A binder for this site has to solve two chemical problems at once: it must cover exposed hydrophobic side chains on a β-sheet, and it must accommodate the lysines and arginine around them. The target is a MoaD/ThiS family protein from Nitrospirales, possibly a single domain of it, and the binder is an 86-residue minibinder. Nothing here rests on measurement; every structure and every effect on binding is computed.

Target sequence: MVTVLLFGQSLKDIVGASELQFEITEGTTLKSLIDAHPDPLEGLMTFLAKSEVLVTVNRKVAVIDSPIRDGDTIKLTHQTNPIFDGARWHNP

Starting binder: SPGETLPEVIINLPKGASKKQIRRAVRRAVRIAKRYKRKRKPVDIEVRDANGNVLLHVVAHDGKIIINFEDLPKEFRHVAVKEYNQ

A model of the two together, with the target as the first chain:
Amino acid sequence: MVTVLLFGQSLKDIVGASELQFEITEGTTLKSLIDAHPDPLEGLMTFLAKSEVLVTVNRKVAVIDSPIRDGDTIKLTHQTNPIFDGARWHNP
Amino acid sequence: SPGETLPEVIINLPKGASKKQIRRAVRRAVRIAKRYKRKRKPVDIEVRDANGNVLLHVVAHDGKIIINFEDLPKEFRHVAVKEYNQ
């Protein structure tokens, strides 16, 4: 079982939750997990294709093809729109 | 870069945290992230309430800061913005 944590309103709107858990098999990647669960996760692919979402697996920076294992925590952190309520980031 | 470990910093708020305590935790999280960004070092920072809920998530990675404060009460979001812009 893996835990998927979603940070960002756009990601939460797609999924309908901020935290989900999934059963997995050996050889699972983030991409194959999303492909296996299109109802909540399919819309995430658009955001994962952009550089605006940070993916980590057990605190290690990852990509959609990164392997995931039983007990892993996957964090998806969306950088919110550059103009959000009262905040604006100075990009590097 | 893929495979890079993000050291985790967890700032736990006490049960019944005062507004001053919450503001201080928010400022600390942003200051740490900015320091790591300047040094081009990675960090994943969470401010959590007494139940373990993440109220503020700040990541410094690849010379960038990613922040999510949607679970902070609105009054504390301005604290993060002010600290970032200093």

In the starting model, the binder's N-terminal loop makes backbone hydrogen bonds to target R59 and V61, while its strands lie against target F7, L54 and W89. Binder carboxylates pair with target K12 and K75. Each step is compared with the reference, the best design so far, and replacements always refer to the binder.

Bearing S1I, E8Y, E46R and Y84W, the binder is predicted to bind less strongly. In the reference, binder E8 lies against target R59 and binder E46 forms a salt bridge with target K75. The variant cannot be placed reliably, but an arginine facing that lysine would plausibly turn attraction into repulsion.

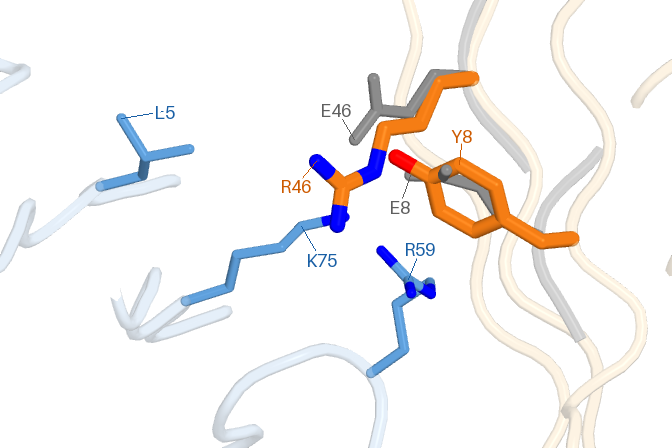
E8Y and E46R laid onto the earlier pose near target L5, R59 and K75, with old side chains gray, new ones orange and target residues blue. In every panel, a dashed line is a polar contact in that particular model; the text follows the consensus of the predictions, so the two can differ.

For L6E with I67T, the computed verdict is unfavorable. Binder L6 rests on target T56 and V61, and binder I67 on target W89. No dependable pose emerges, though polar groups at two hydrophobic contacts would be expected to cost something.

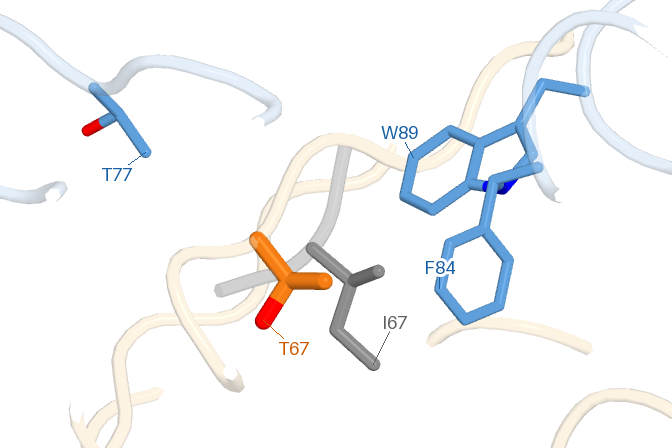
I67T with target T77, F84 and W89.

Relative to the reference, L6W and Y84Q make a poorer predicted binder, with an uncertain position on the target. Tryptophan may be too bulky where the binder's loop hydrogen-bonds to target R59, and glutamine lacks the ring that binder Y84 lays against target W89.

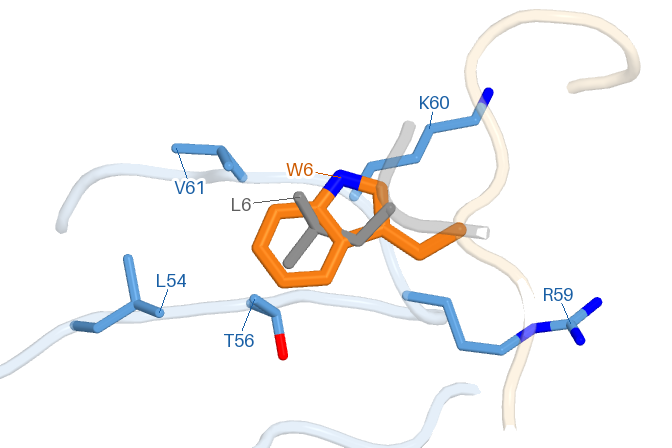
L6W with target T56, R59 and V61.

In the variant with E4K, L6N, K37H and F69L, modelled recognition is poorer and no arrangement is trustworthy. Binder K37 and F69 have no steady contacts to lose, and binder E4 binds through its backbone. Losing the leucine against target T56 and V61 is therefore a reasonable suspect.

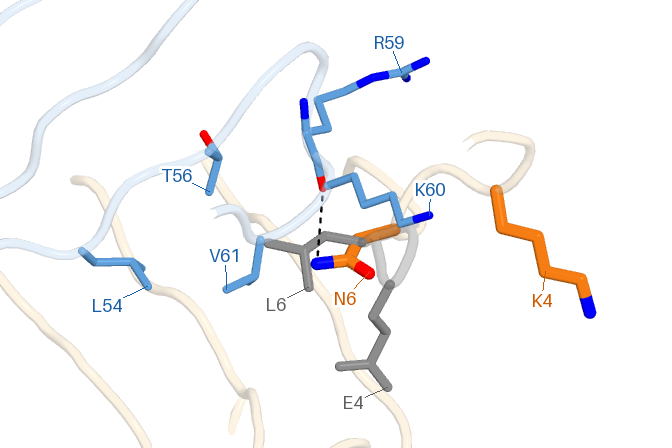
L6N and E4K with target T56, R59 and V61.

Together, S1T, E4R, E46Q and I66L are predicted to hurt binding. Glutamine cannot keep binder E46's salt bridge to target K75, and leucine reshapes the side chain that meets target L54 and Q79. With the complex unresolved, we cannot apportion the loss.

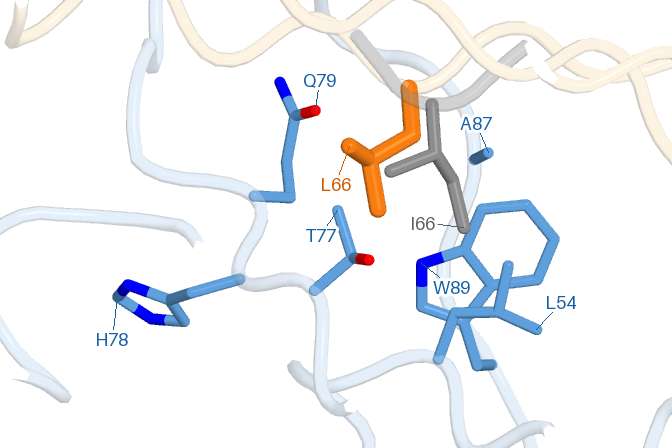
I66L with target L54, Q79 and W89.

Checked in silico, E4D, E8F, E70D and Y84D look like a wash. The reference uses binder E70 against target G8 and Q9, and binder Y84 against target W89. The variant has no reliable pose, so the tie is weak evidence that these contacts are dispensable.

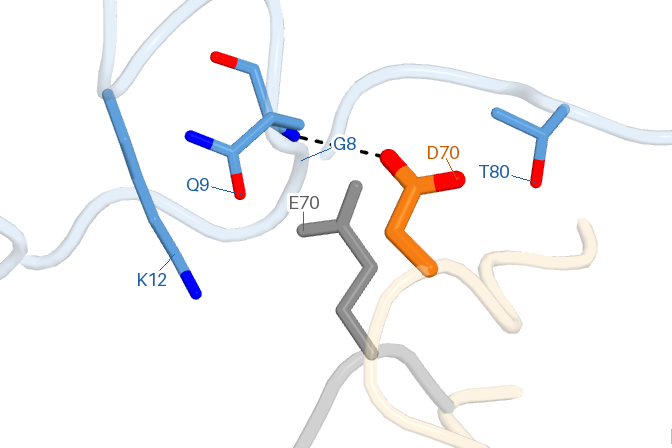
E70D with target G8, Q9 and K12.

With E8D, V59S, I65L and I67V, the binder is expected to bind less strongly. Its placement is doubtful, but serine and valine offer less hydrophobic surface than binder V59 and I67, which cover target L54 and W89 respectively.

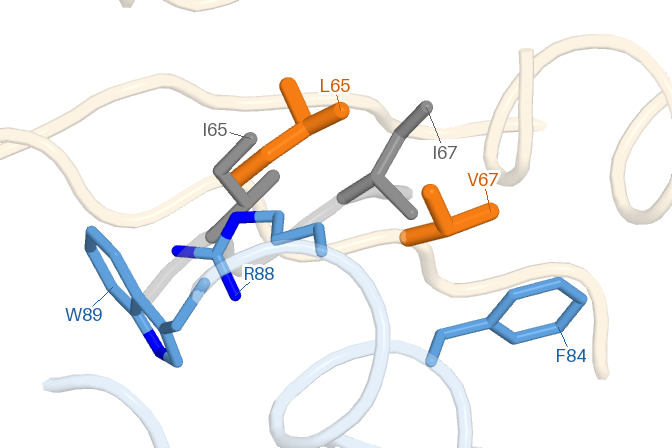
I67V and I65L with target F84, R88 and W89.

Looking at E70D, E75Q, V81L and Y84L, the predicted verdict is neutral. Binder D70 keeps the hydrogen bond to the backbone of target Q9, although it no longer touches target G8. Binder L84 loses the contact with target W89, and the other two positions stay off the interface. A shorter acid and the loss of this ring appear tolerable here.

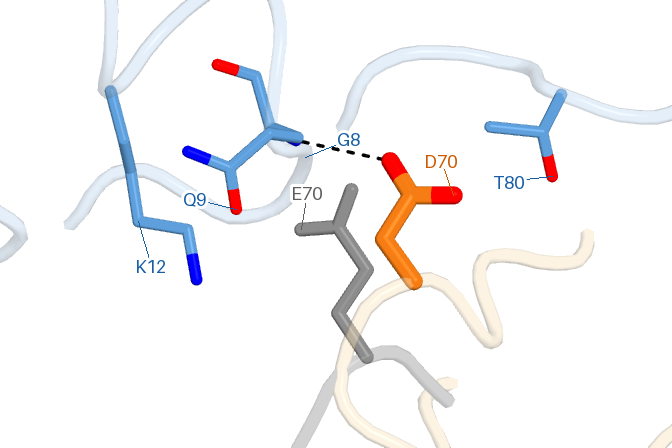
E70D with target G8, Q9 and K12.

E4Q, I66K, Y84D and N85Y give a roughly equivalent binder in the calculation. Charges replace the binder side chains that lie on target L54, Q79 and W89, and no credible pose results. The contacts do not explain the tie.

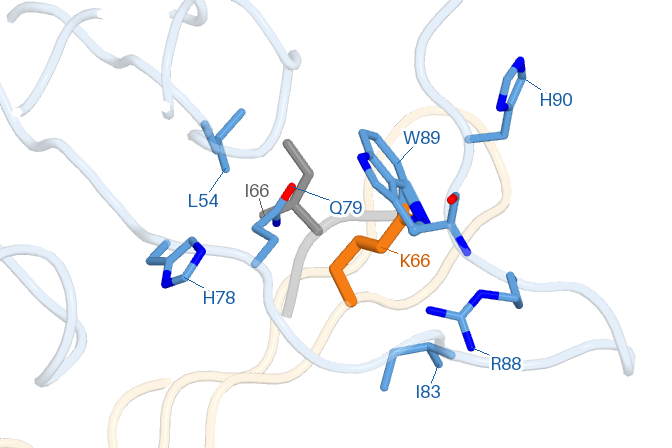
I66K with target L54, Q79 and W89.

With G3Q, L6M, K37H and E70Q, predicted recognition falls below that of the reference, and the binding geometry is unclear. Binder G3 hydrogen-bonds to the backbone of target V61 and may need glycine's flexibility to do so. E70Q also removes a negative charge near target K12.

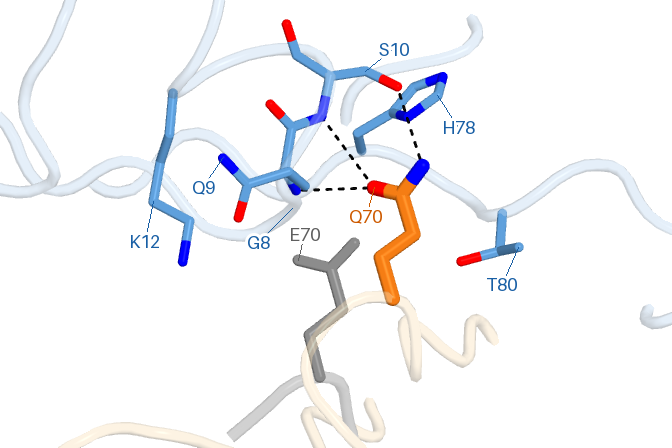
E70Q with target G8, Q9 and K12.

The pair E46R and K64Q hurts binding in the model and yields no firm pose. Binder K64 touches target P92 in the reference, so its loss may contribute. Still, every variant that removes binder E46 has fared worse, which suggests that target K75 favors an acidic partner there.

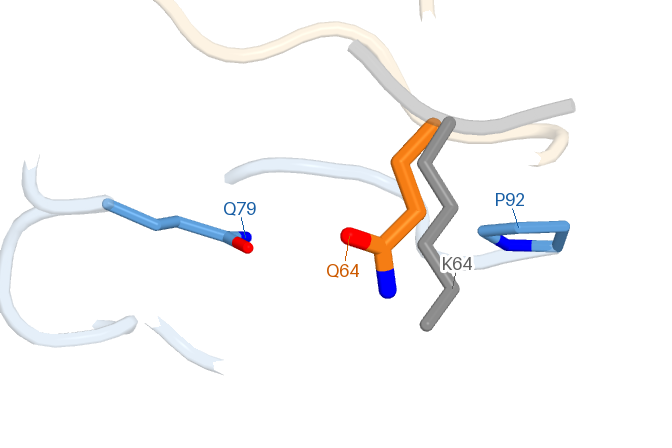
K64Q laid onto the earlier pose, with target Q79 and P92.

Computationally, E8D with G63L looks like a downgrade. Aspartate shortens the binder's reach toward target R59, while leucine may strain a glycine loop that only grazes target P92. Neither idea can be checked, since the variant's position is uncertain.

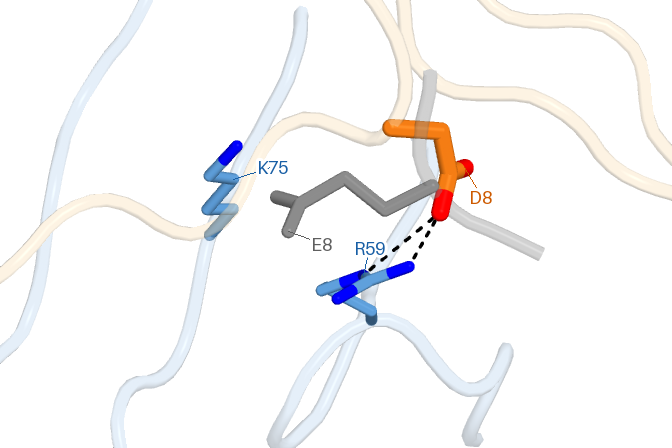
E8D with target R59 and K75.

Carrying G3Y and I67M, the binder is predicted to bind more weakly, without a convincing pose. It again gives up the glycine beside target V61, and a flexible methionine replaces the β-branched side chain against target W89. Either could matter.

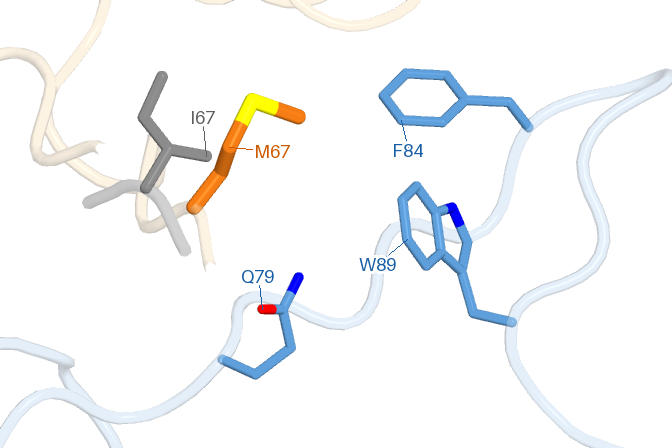
I67M with target Q79, F84 and W89.

For E4R and K37E, the modelled verdict is neutral. Binder R4 keeps the backbone hydrogen bond to target V61, and binder position 37 stays out of contact. A main-chain interaction can survive even a reversal of side-chain charge. The starting design is still the reference.

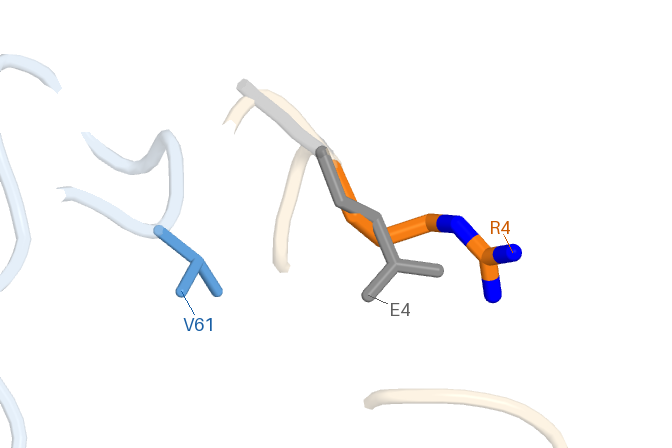
E4R with target V61.

Relative to the reference, K37L and H61Y make a far better predicted binder, and both are carried forward. Binder H61 touches target V61, whereas Y61 covers both target L54 and V61. The larger ring plausibly suits this hydrophobic patch, although binder L37, which makes no steady contact, may help indirectly.

Nearby contacts adjust. Binder V59 leaves target L54, and binder L6 leaves target V61. Binder E70 stops packing against target Q9 and gains a hydrogen bond to the backbone of target G8.

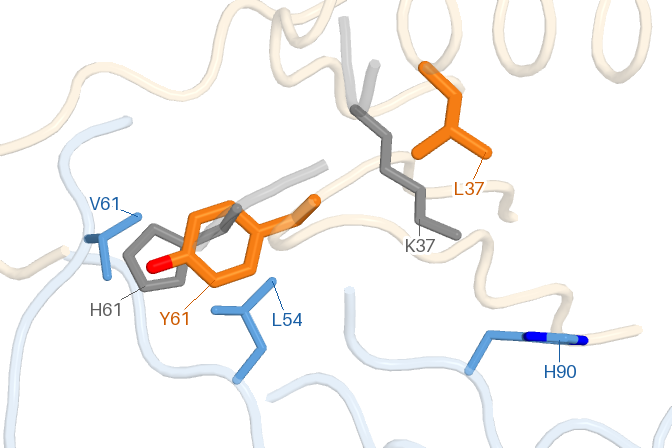
H61Y and K37L with target L54, V61 and H90.

In the I65V and V81P variant, computed recognition about equals that of the new reference, which stays. Neither new side chain holds a steady contact, but the pose shifts. Binder E70 loses its bonds to target G8 and K12, and binder L6 leaves target T56. Binder H57 and D71 gain hydrogen bonds to target T77 and G8 respectively, perhaps offsetting the losses.

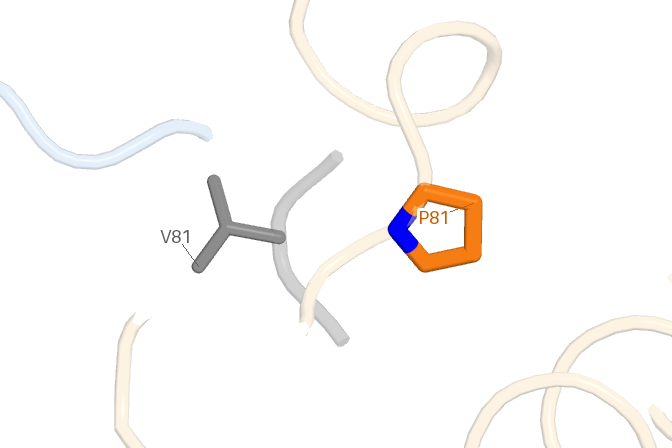
V81P, with the old binder laid onto the new pose and no target residue close enough to draw.

The combination D44A, H57L, K64P and I67F is predicted to hurt binding severely, leaving no reliable pose. Alanine removes binder D44's salt bridge to target K75, and leucine replaces the ring lying on target F7 and T77. Proline, which lacks a backbone NH, may also disturb the binder's fourth strand.

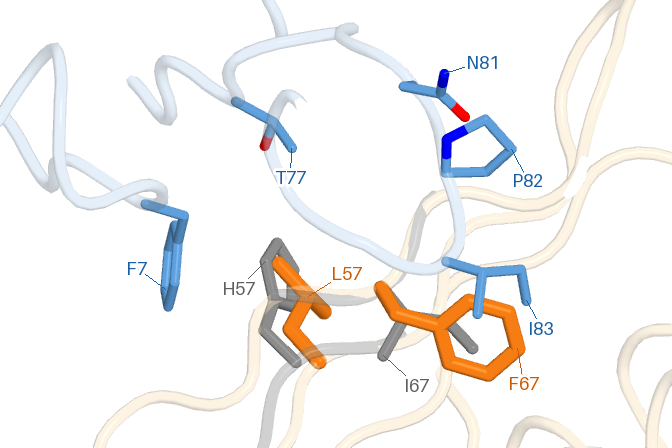
I67F and H57L with target F7, T77, P82 and I83.

Checked in silico, L6I, Q21D, K64R and D71E look like an upgrade, and all four enter the reference. Binder I6 keeps the backbone bond to target R59 and packs against target V61 instead of T56. Binder R64 hydrogen-bonds to target Q79, which the lysine only brushes, and binder E46 gains contact with target F7. Binder positions 21 and 71 make no steady contact. The isoleucine and arginine are thus the likelier contributors, though neither is tested alone.

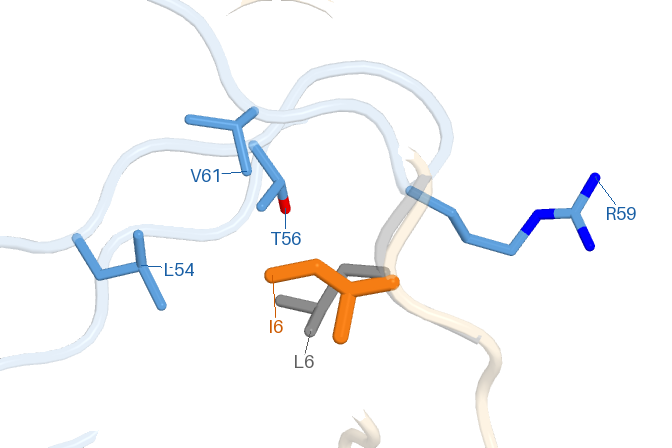
L6I with target L54, T56, R59 and V61.

Bearing E4D and D44Y, the binder is predicted to bind far less strongly and cannot be placed with confidence. Binder position 4 works through its backbone and has accepted other side chains in neutral variants. Suspicion falls instead on binder D44, whose salt bridge to target K75 a tyrosine cannot reproduce.

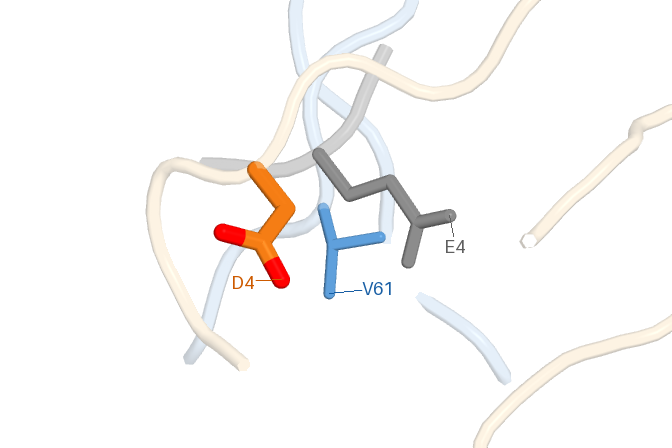
E4D with target V61.

The best design overall carries L6I, Q21D, K37L, H61Y, K64R and D71E. It is predicted to bind far better than the start, with a confidently modelled interface.

Its sequence is: SPGETIPEVIINLPKGASKKDIRRAVRRAVRIAKRYLRKRKPVDIEVRDANGNVLLHVVAYDGRIIINFEELPKEFRHVAVKEYNQ

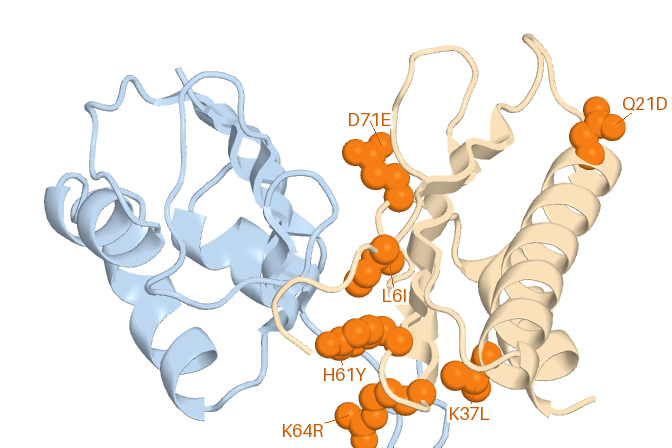
The final complex, with the target pale blue, the binder pale orange and side chains that differ from the start as orange spheres.

The predictions favor a binder that answers the target's positive charges with acids. Binder E8, D44 and E46 all form salt bridges with target K75, while binder E70 pairs with target K12 and hydrogen-bonds to the backbone of target G8. They also favor covering the hydrophobic surface, with binder Y61 over target L54 and V61, binder V54 and H57 on target F7, and binder V81 and Y84 against target I83 and its nearby aromatics. Binder R64 supplies a long hydrogen-bond donor for target Q79.

Along target R59 and V61, the models favor backbone pairing, with glycine at binder position 3, a branched aliphatic side chain at 6, and more freedom at 4. They argue against removing the acids at binder positions 44 and 46, placing polar or bulky aromatic residues at 6, and introducing proline into the fourth strand. Because every step combines replacements, each of these preferences remains an inference.